# Side-chain swaps in a nanobody against a Fusobacterium DUF4325 protein

The starting design was a 126-residue nanobody modelled against a DUF4325 domain-containing protein from Fusobacterium.

Target sequence: MNLVLSKIFETSVLVSPKKALQLCSMVARKIKKGDSVVIDFNGIKATTLAFLYVLFSNIVKECGKDVKSLVSIENASKELKEEFKYLKQNYKELCEKFSHLDVITA

Starting nanobody: EVQLVESGGGLVQAGGSLRLFCAASGFTFSDKDFAWLRQAPGKRREWVADIDDEGKTHYADSVKDRFTISRDNAKNTVSLQMNSLKPEDTAIYFCARLGFFNTLLRRDGDGGPAYWGQGTQVTVSS

In silico complex, binder last:
């Protein structure tokens, strides 16, 4: 039920858009079954806007309206919560900008 | 158990005021975001106002400058002060706890918050 990111990826730093897409696939499979999912940030010390944008935008794309009731975010540090607020406040603009970029870069 | 219980609704004359209250229990209140929603008979549920954990607020255009959302972290309550009430404000008002995607996708008409109360009726007579 809980997807503990530090355990799944065996790291405290989440920067890879490829890992964000992997996580999105795990979430989407559970949501398609009607299951609730908790994305658990316990043990994550740092992330990037690119990781967060790729993760959350693709979860929205794959899950549609069910994301609001079936997917929750838990256990983020104060610092990560500030990044979440920035993303939430600027999401519409970021979608416009990032829609022209391949956020999976080498 | 997450609970949200609304109160303070009633019948009021146009131009009057009401204050709604939402008592929250079963979770850590201070780090959550909240909203008031309303639903008039035969209409879709409408986002009215929201407040984040730092007290930052947003309002629907139809209620801006007339309604004020507030929170009291010491009492675990969310309030909605409604001034200059109009007959079109007649609705059942719901208090909701917002999840991450509720605030990310704000004002999306489909899908609602996972946790919301039973509602309190507000009726504004002309």
């Amino acid at each position: 039920m809980n997807l503990v990111l530090s355990k799944i990826f065996e790291t405290s730093v989440l920067v890879s858009p490829k890992k964000a897409l992997q996580l999105c696939s795990m979430v989407a499979r559970k949501i398609k079954k009607g299951d609730s999912v908790v994305i658990d940030f316990n043990g994550i010390k740092a992330t990037t806007l690119a990781f967060l944008y790729v993760l959350f935008s693709n979860i929205v794309k794959e899950c549609g309206k069910d994301v609001k009731s079936l997917v929750s975010i838990e256990n983020a540090s104060k610092e990560l919560k500030e990044e979440f607020k920035y993303l939430k406040q600027n999401y519409k603009e970021l979608c416009e900008k990032f829609s022209h970029l391949d956020v999976i870069t080498a | 158990e997450v609970q949200l219980v609304e109160s303070g609704g009633g019948l009021v004359q146009a131009g009057g005021s009401l204050r709604l209250f939402c008592a929250a229990s079963g979770f850590t209140f201070s780090d959550k975001d909240f909203a008031w929603l309303r639903q008039a008979p035969g209409k879709r549920r409408e986002w009215v106002a929201d407040i984040d954990d730092e007290g930052k607020t947003h309002y629907a255009d139809s209620v801006k400058d007339r309604f004020t959302i507030s929170r009291d972290n010491a009492k675990n309550t969310v309030s909605l002060q409604m001034n200059s009430l109009k007959p079109e404000d007649t609705a059942i008002y719901f208090c909701a706890r917002l999840g991450f995607f509720n605030t990310l996708l704000r004002r999306d008409g489909d899908g609602g918050p996972a946790y919301w109360g039973q509602g309190t009726q507000v009726t504004v007579s002309s």

The nanobody sat mainly on its CDR3 loop. Its F100, F101, L104 and L105 covered a largely helical patch of the target, including F56, V60, F84 and L87 and bordered by K68 and K88. From CDR2, D53 and E54 paired with target K85, while D33 in CDR1 paired with target K88. Numbering is sequential along each chain, not by an antibody scheme.

All structures and binding outcomes here were computed, not measured. Each mutant was built on, and compared with, the best design so far, called the incumbent.

## G111I

Predicted affinity for the G111I mutant went up, and it became the incumbent. The CDR3 glycine had made a backbone hydrogen bond to target K68, whereas isoleucine only grazed that lysine. Binder D33 also lost its salt bridge to target K88. These contacts did not explain the gain.

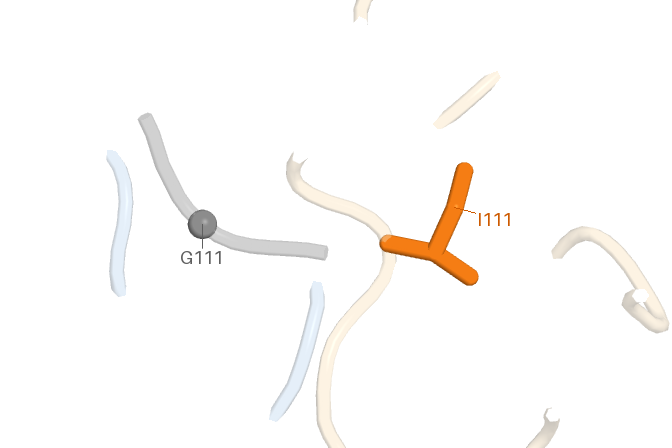
G111I with the old binder laid onto the new pose, the old side chain gray and the new orange; target residues, blue in close-ups, were too distant to draw. These views use one predicted model apiece and draw its polar contacts as dashes; the text goes by what most predictions agree on, which may be fewer bonds.

## F100M

In the F100M mutant, modelled recognition of the target was far poorer. The CDR3 phenylalanine had nestled against target F56, I73, F84 and K88, and with methionine the nanobody could not be placed reliably. A flexible chain, though hydrophobic, was probably no substitute for a flat ring among aromatic neighbours.

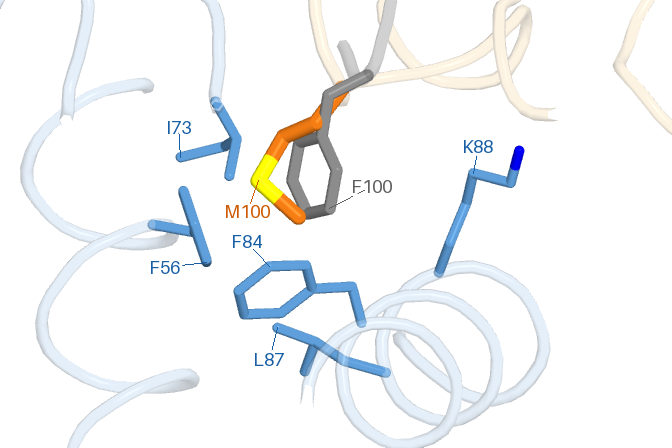
F100M beside target F56, I73, F84, L87 and K88.

## L104F

With L104F, predicted binding weakened sharply. In the incumbent this CDR3 leucine lay against target K88 and Y91, but the mutant had no dependable docking geometry. The larger, rigid ring may not have fitted the space that leucine occupied.

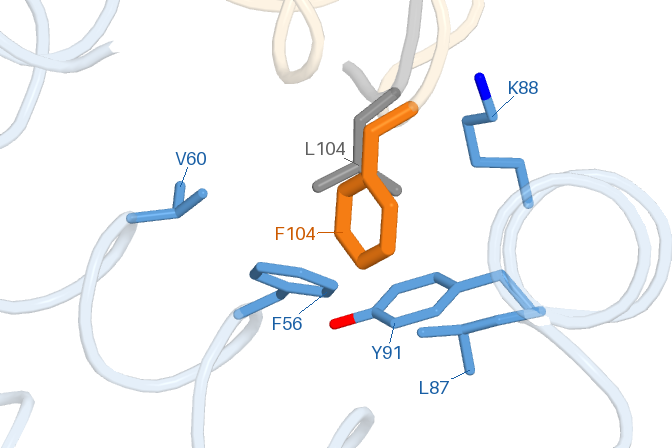
L104F among target F56, V60, L87, K88 and Y91.

## T103L

Computed binding to the target under T103L was impaired. The CDR3 threonine had hydrogen-bonded to target K88, which leucine scarcely reached. Binder L104 and L105 picked up packing against target L87 and Y91, respectively, but this apparently did not repay the loss of a polar partner for the lysine.

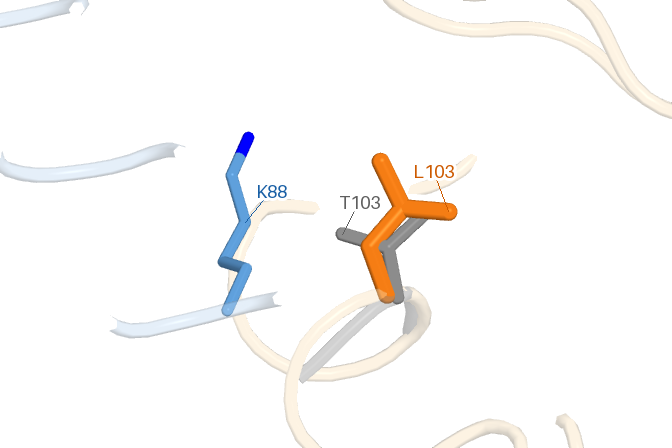
T103L next to target K88.

## D53W+F101G

Once D53W+F101G was made, the binder was expected to grip the target far more loosely than the incumbent did. D53 in CDR2 had formed a salt bridge with target K85, and F101 in CDR3 had sat among target F56, I59, V60, V67, K68 and V71. No credible complex emerged. Stripping the ring from that hydrophobic site was a plausible cause, although the paired swaps could not be judged separately.

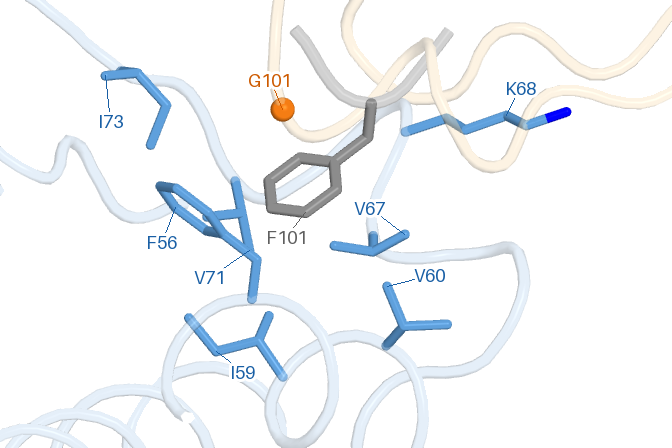
F101G, with the mutant laid onto the earlier pose, among target F56, I59, V60, V67, K68, V71 and I73.

## F101K

In the case of F101K, predicted affinity for the target decreased steeply. The phenylalanine's seat against target F56 and the nearby valines gave way to an uncertain pose. Lysine would have brought a charge into a greasy site next to target K68, where both burial and repulsion were likely to be costly.

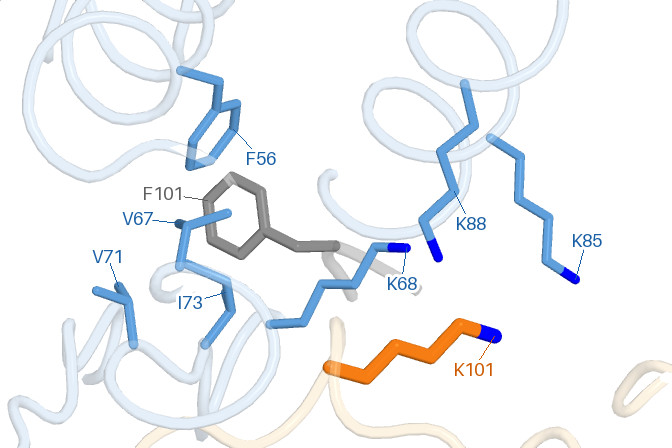
F101K, with the mutant laid onto the earlier pose, near target F56, V67, K68, V71 and I73.

## I111Y

Predicted affinity for the I111Y mutant went down, so isoleucine stayed. Both side chains merely brushed target K68, and binder L105 gained packing against target Y91. Nothing in those contacts accounted for the decline.

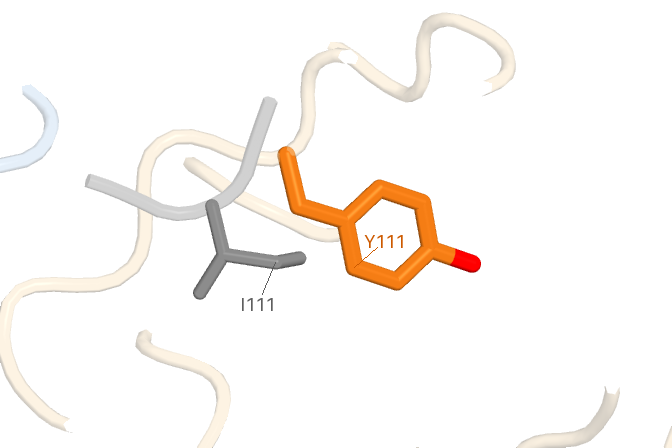
I111Y with the old binder laid onto the new pose and no target residue near enough to draw.

## L105K

In the L105K mutant, computed recognition of the target was much poorer. The CDR3 leucine had rested on target V60 and K68, and its replacement left no trustworthy pose. Leucine can lie along the hydrocarbon stem of a lysine, whereas another lysine probably set like charges together and suited the valine poorly.

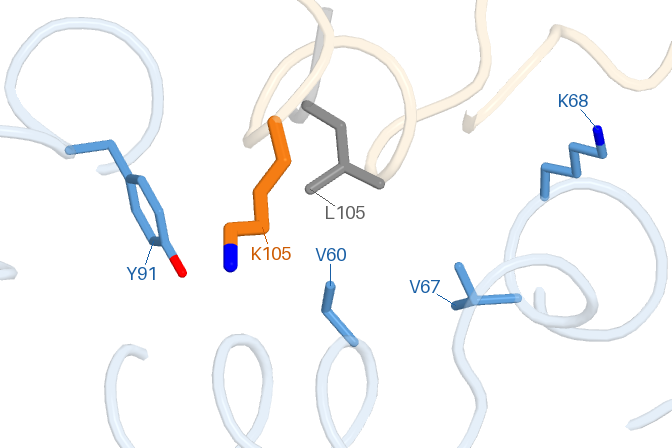
L105K beside target V60, V67, K68 and Y91.

## P113N

With P113N, predicted binding improved, and the swap joined G111I in the incumbent. The CDR3 proline had leaned on target S69. Asparagine kept that contact and added a hydrogen bond to the serine's backbone, while binder L104 regained target L87. The amide, able to donate a hydrogen bond as proline cannot, was a likely source of the gain.

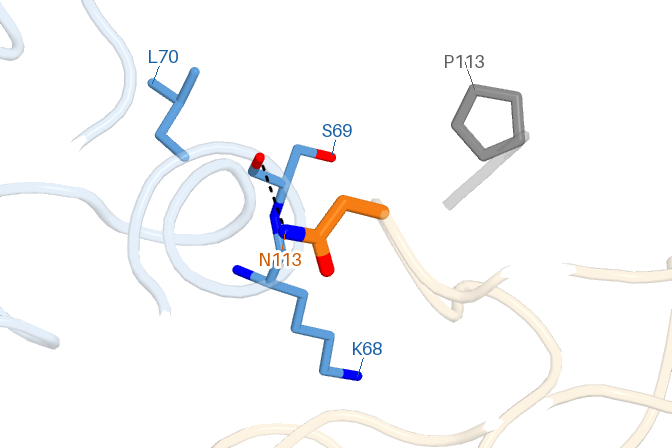
P113N with the old binder laid onto the new pose, beside target K68, S69 and L70.

## L104I

Modelled binding under L104I was severely impaired. Isoleucine touched target L87, K88 and Y91, just as leucine had. However, target K88 lost its hydrogen bond from binder T103 and gained a salt bridge with binder D33. Branching closer to the backbone may have disturbed the loop, and together with L104F this suggested that shape mattered beyond hydrophobicity.

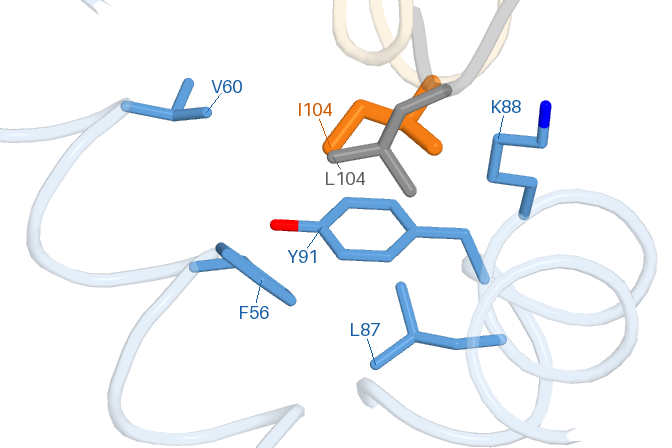
L104I among target F56, V60, L87, K88 and Y91.

## N102E+T103E

Once N102E+T103E was made in CDR3, the binder was predicted to hold the target much more loosely than the incumbent did. E102 packed against target K68, which asparagine had only skimmed. E103 lay against target K88 and replaced threonine's hydrogen bond with a salt bridge. These seemingly favourable contacts left the loss unexplained, and neither swap could be singled out.

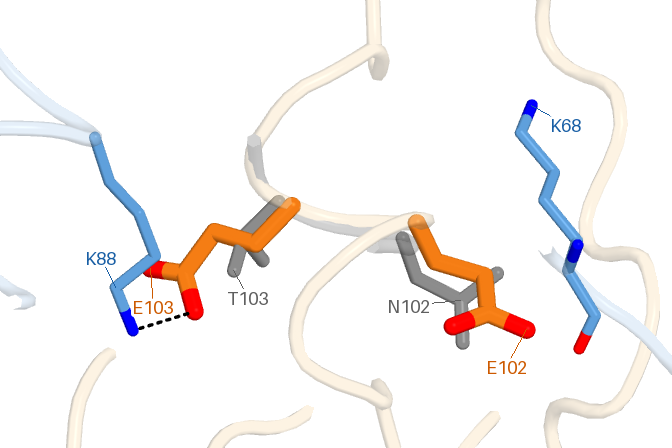
N102E+T103E with target K68 and K88.

## T103W+D110Q

In the case of T103W+D110Q, expected affinity decreased greatly. In the incumbent's CDR3, T103 had hydrogen-bonded to target K88, and D110 had made a backbone hydrogen bond to target K68. The mutant found no convincing placement. Trading a small polar group for a bulky indole may have hurt, but removing the aspartate's charge could also have contributed.

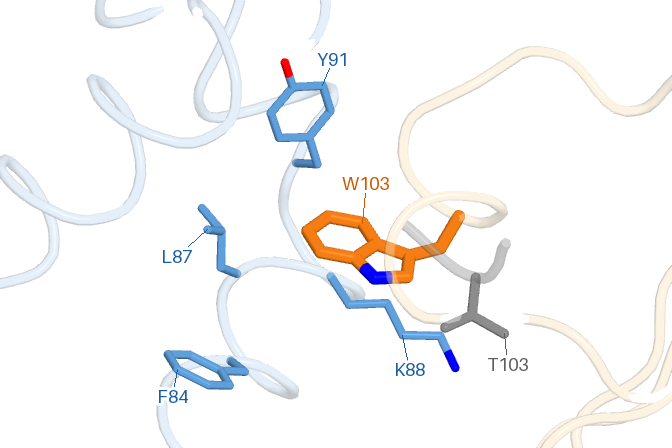
T103W near target F84, L87, K88 and Y91.

## F100W+G112T

Predicted affinity for the F100W+G112T mutant went far down. Binder F100 had fitted against target F56, I73, F84 and K88, while G112, further along CDR3, had lightly touched target K68 and S69. The new pose was too uncertain to read. Tryptophan may have been too large, or threonine may have restricted a backbone that needed glycine.

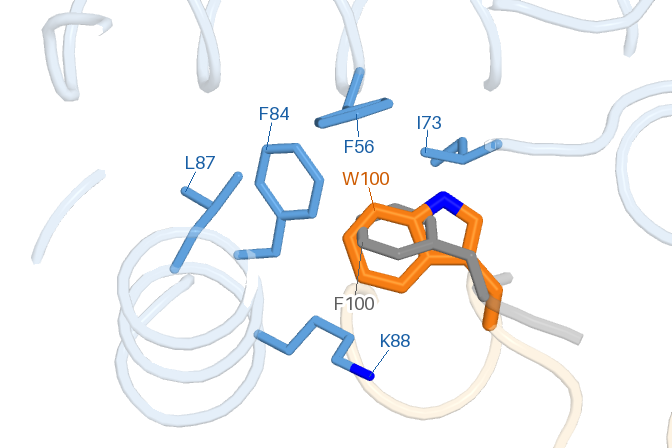
F100W beside target F56, I73, F84, L87 and K88.

## F101I

In the F101I mutant, predicted recognition was far poorer. The incumbent's ring had contacted target F56, V60, V67, K68, V71 and I73, and isoleucine yielded no reliable complex. Since even a hydrophobic replacement fared badly, this site appeared to need the size and flat face of phenylalanine.

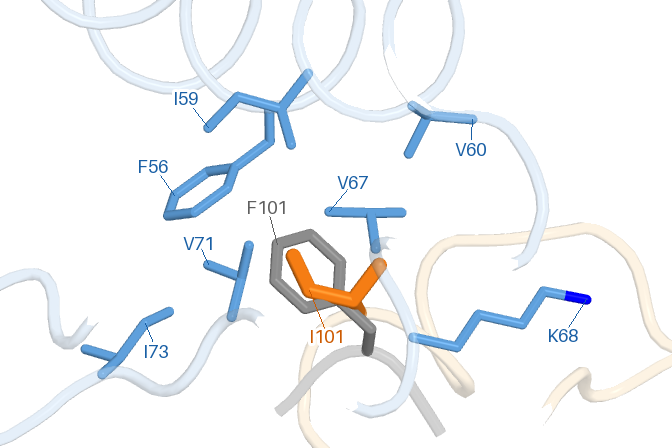
F101I among target F56, I59, V60, V67, K68, V71 and I73.

## D53W+E54D

With D53W+E54D, computed binding improved, and both CDR2 swaps entered the incumbent. Position 53 gave up its salt bridge to target K85, and the tryptophan spread over target K78, K81 and E82, whose long side chains offer hydrocarbon surface to a ring. The shorter D54 lost glutamate's packing on target K85 but kept the salt bridge, despite lying near the like charge of target E82.

Elsewhere, binder D52 paired with target K85, binder D31 gained a backbone hydrogen bond to target K81, and binder F101 lost contact with target K68. Neither swap could take sole credit, but the result pointed to F101G as the likelier liability in D53W+F101G.

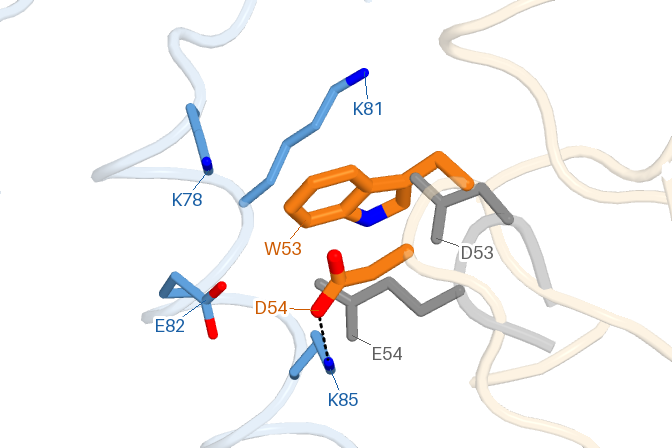
D53W+E54D with target K78, K81, E82 and K85.

## G112D

Predicted binding under G112D was heavily impaired. Glycine had made glancing contact with target K68 and S69, and aspartate grazed only K68. That lysine switched its salt bridge from binder D108 to D110 and met binder F101 again, while binder N113 lost its hydrogen bond to the backbone of target S69. As in F100W+G112T, a side chain here may have distorted the loop.

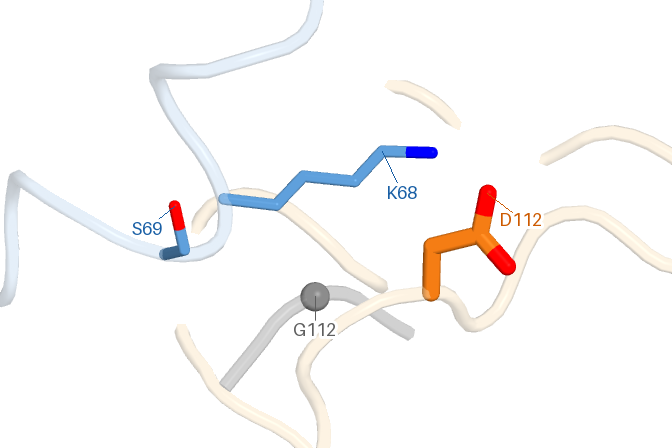
G112D beside target K68 and S69.

## L104K

Once L104K was made, the binder's modelled grip was far looser than the incumbent's. Leucine had packed against target L87, K88 and Y91, whereas the lysine mutant settled into no clear pose. Like the other replacements here, it probably lost leucine's close fit, with the added burden of a positive charge near target K88.

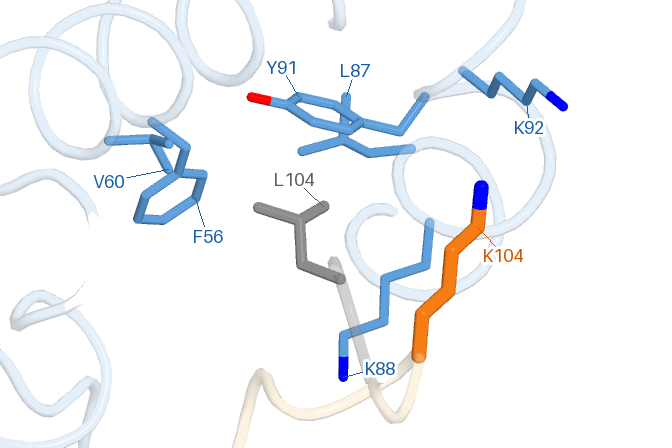
L104K, with the mutant laid onto the earlier pose, near target F56, V60, L87, K88, Y91 and K92.

## D53W+E54D+G111I+P113N

The best design overall carried D53W+E54D+G111I+P113N. Its predicted binding was far better than the starting design's, although the modelled interface was only moderately confident.

Final nanobody: EVQLVESGGGLVQAGGSLRLFCAASGFTFSDKDFAWLRQAPGKRREWVADIDWDGKTHYADSVKDRFTISRDNAKNTVSLQMNSLKPEDTAIYFCARLGFFNTLLRRDGDIGNAYWGQGTQVTVSS

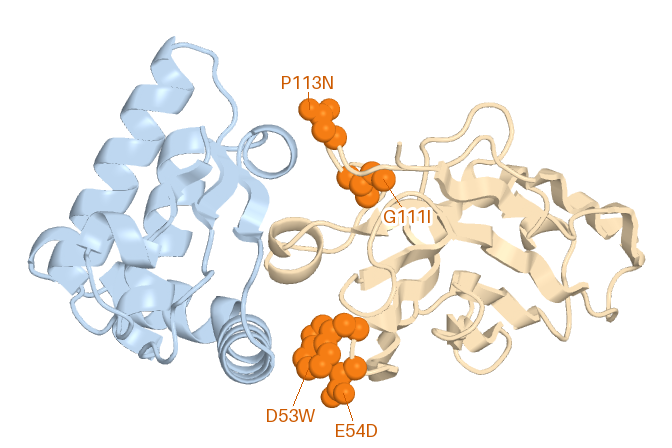
The whole final complex, with the target pale blue, the binder pale orange and the side chains that differ from the start as orange spheres.

## What this target wanted from a binder

The predictions favoured a precisely shaped hydrophobic core in CDR3: phenylalanines at 100 and 101 around target F56, leucine at 104 against target L87, K88 and Y91, and leucine at 105 against target V60 and K68. Around that core they preferred threonine at 103 to hydrogen-bond with target K88, glycine at 112, and asparagine at 113 to reach the backbone of target S69. Binder D108 and D110 supplied polar contacts to target K68, and isoleucine did best at 111 for no evident reason. In CDR2, the favoured pairing was tryptophan at 53, along the target helix from K78 to E82, with aspartate at 54 joining binder D52 at target K85.

The predictions argued against putting lysine in the core, changing the shape of its side chains even conservatively, losing the threonine at 103, or adding a side chain at 112. They also gave no support for simply adding acids near target K68 and K88, since those mutants fared far worse even when a new salt bridge formed.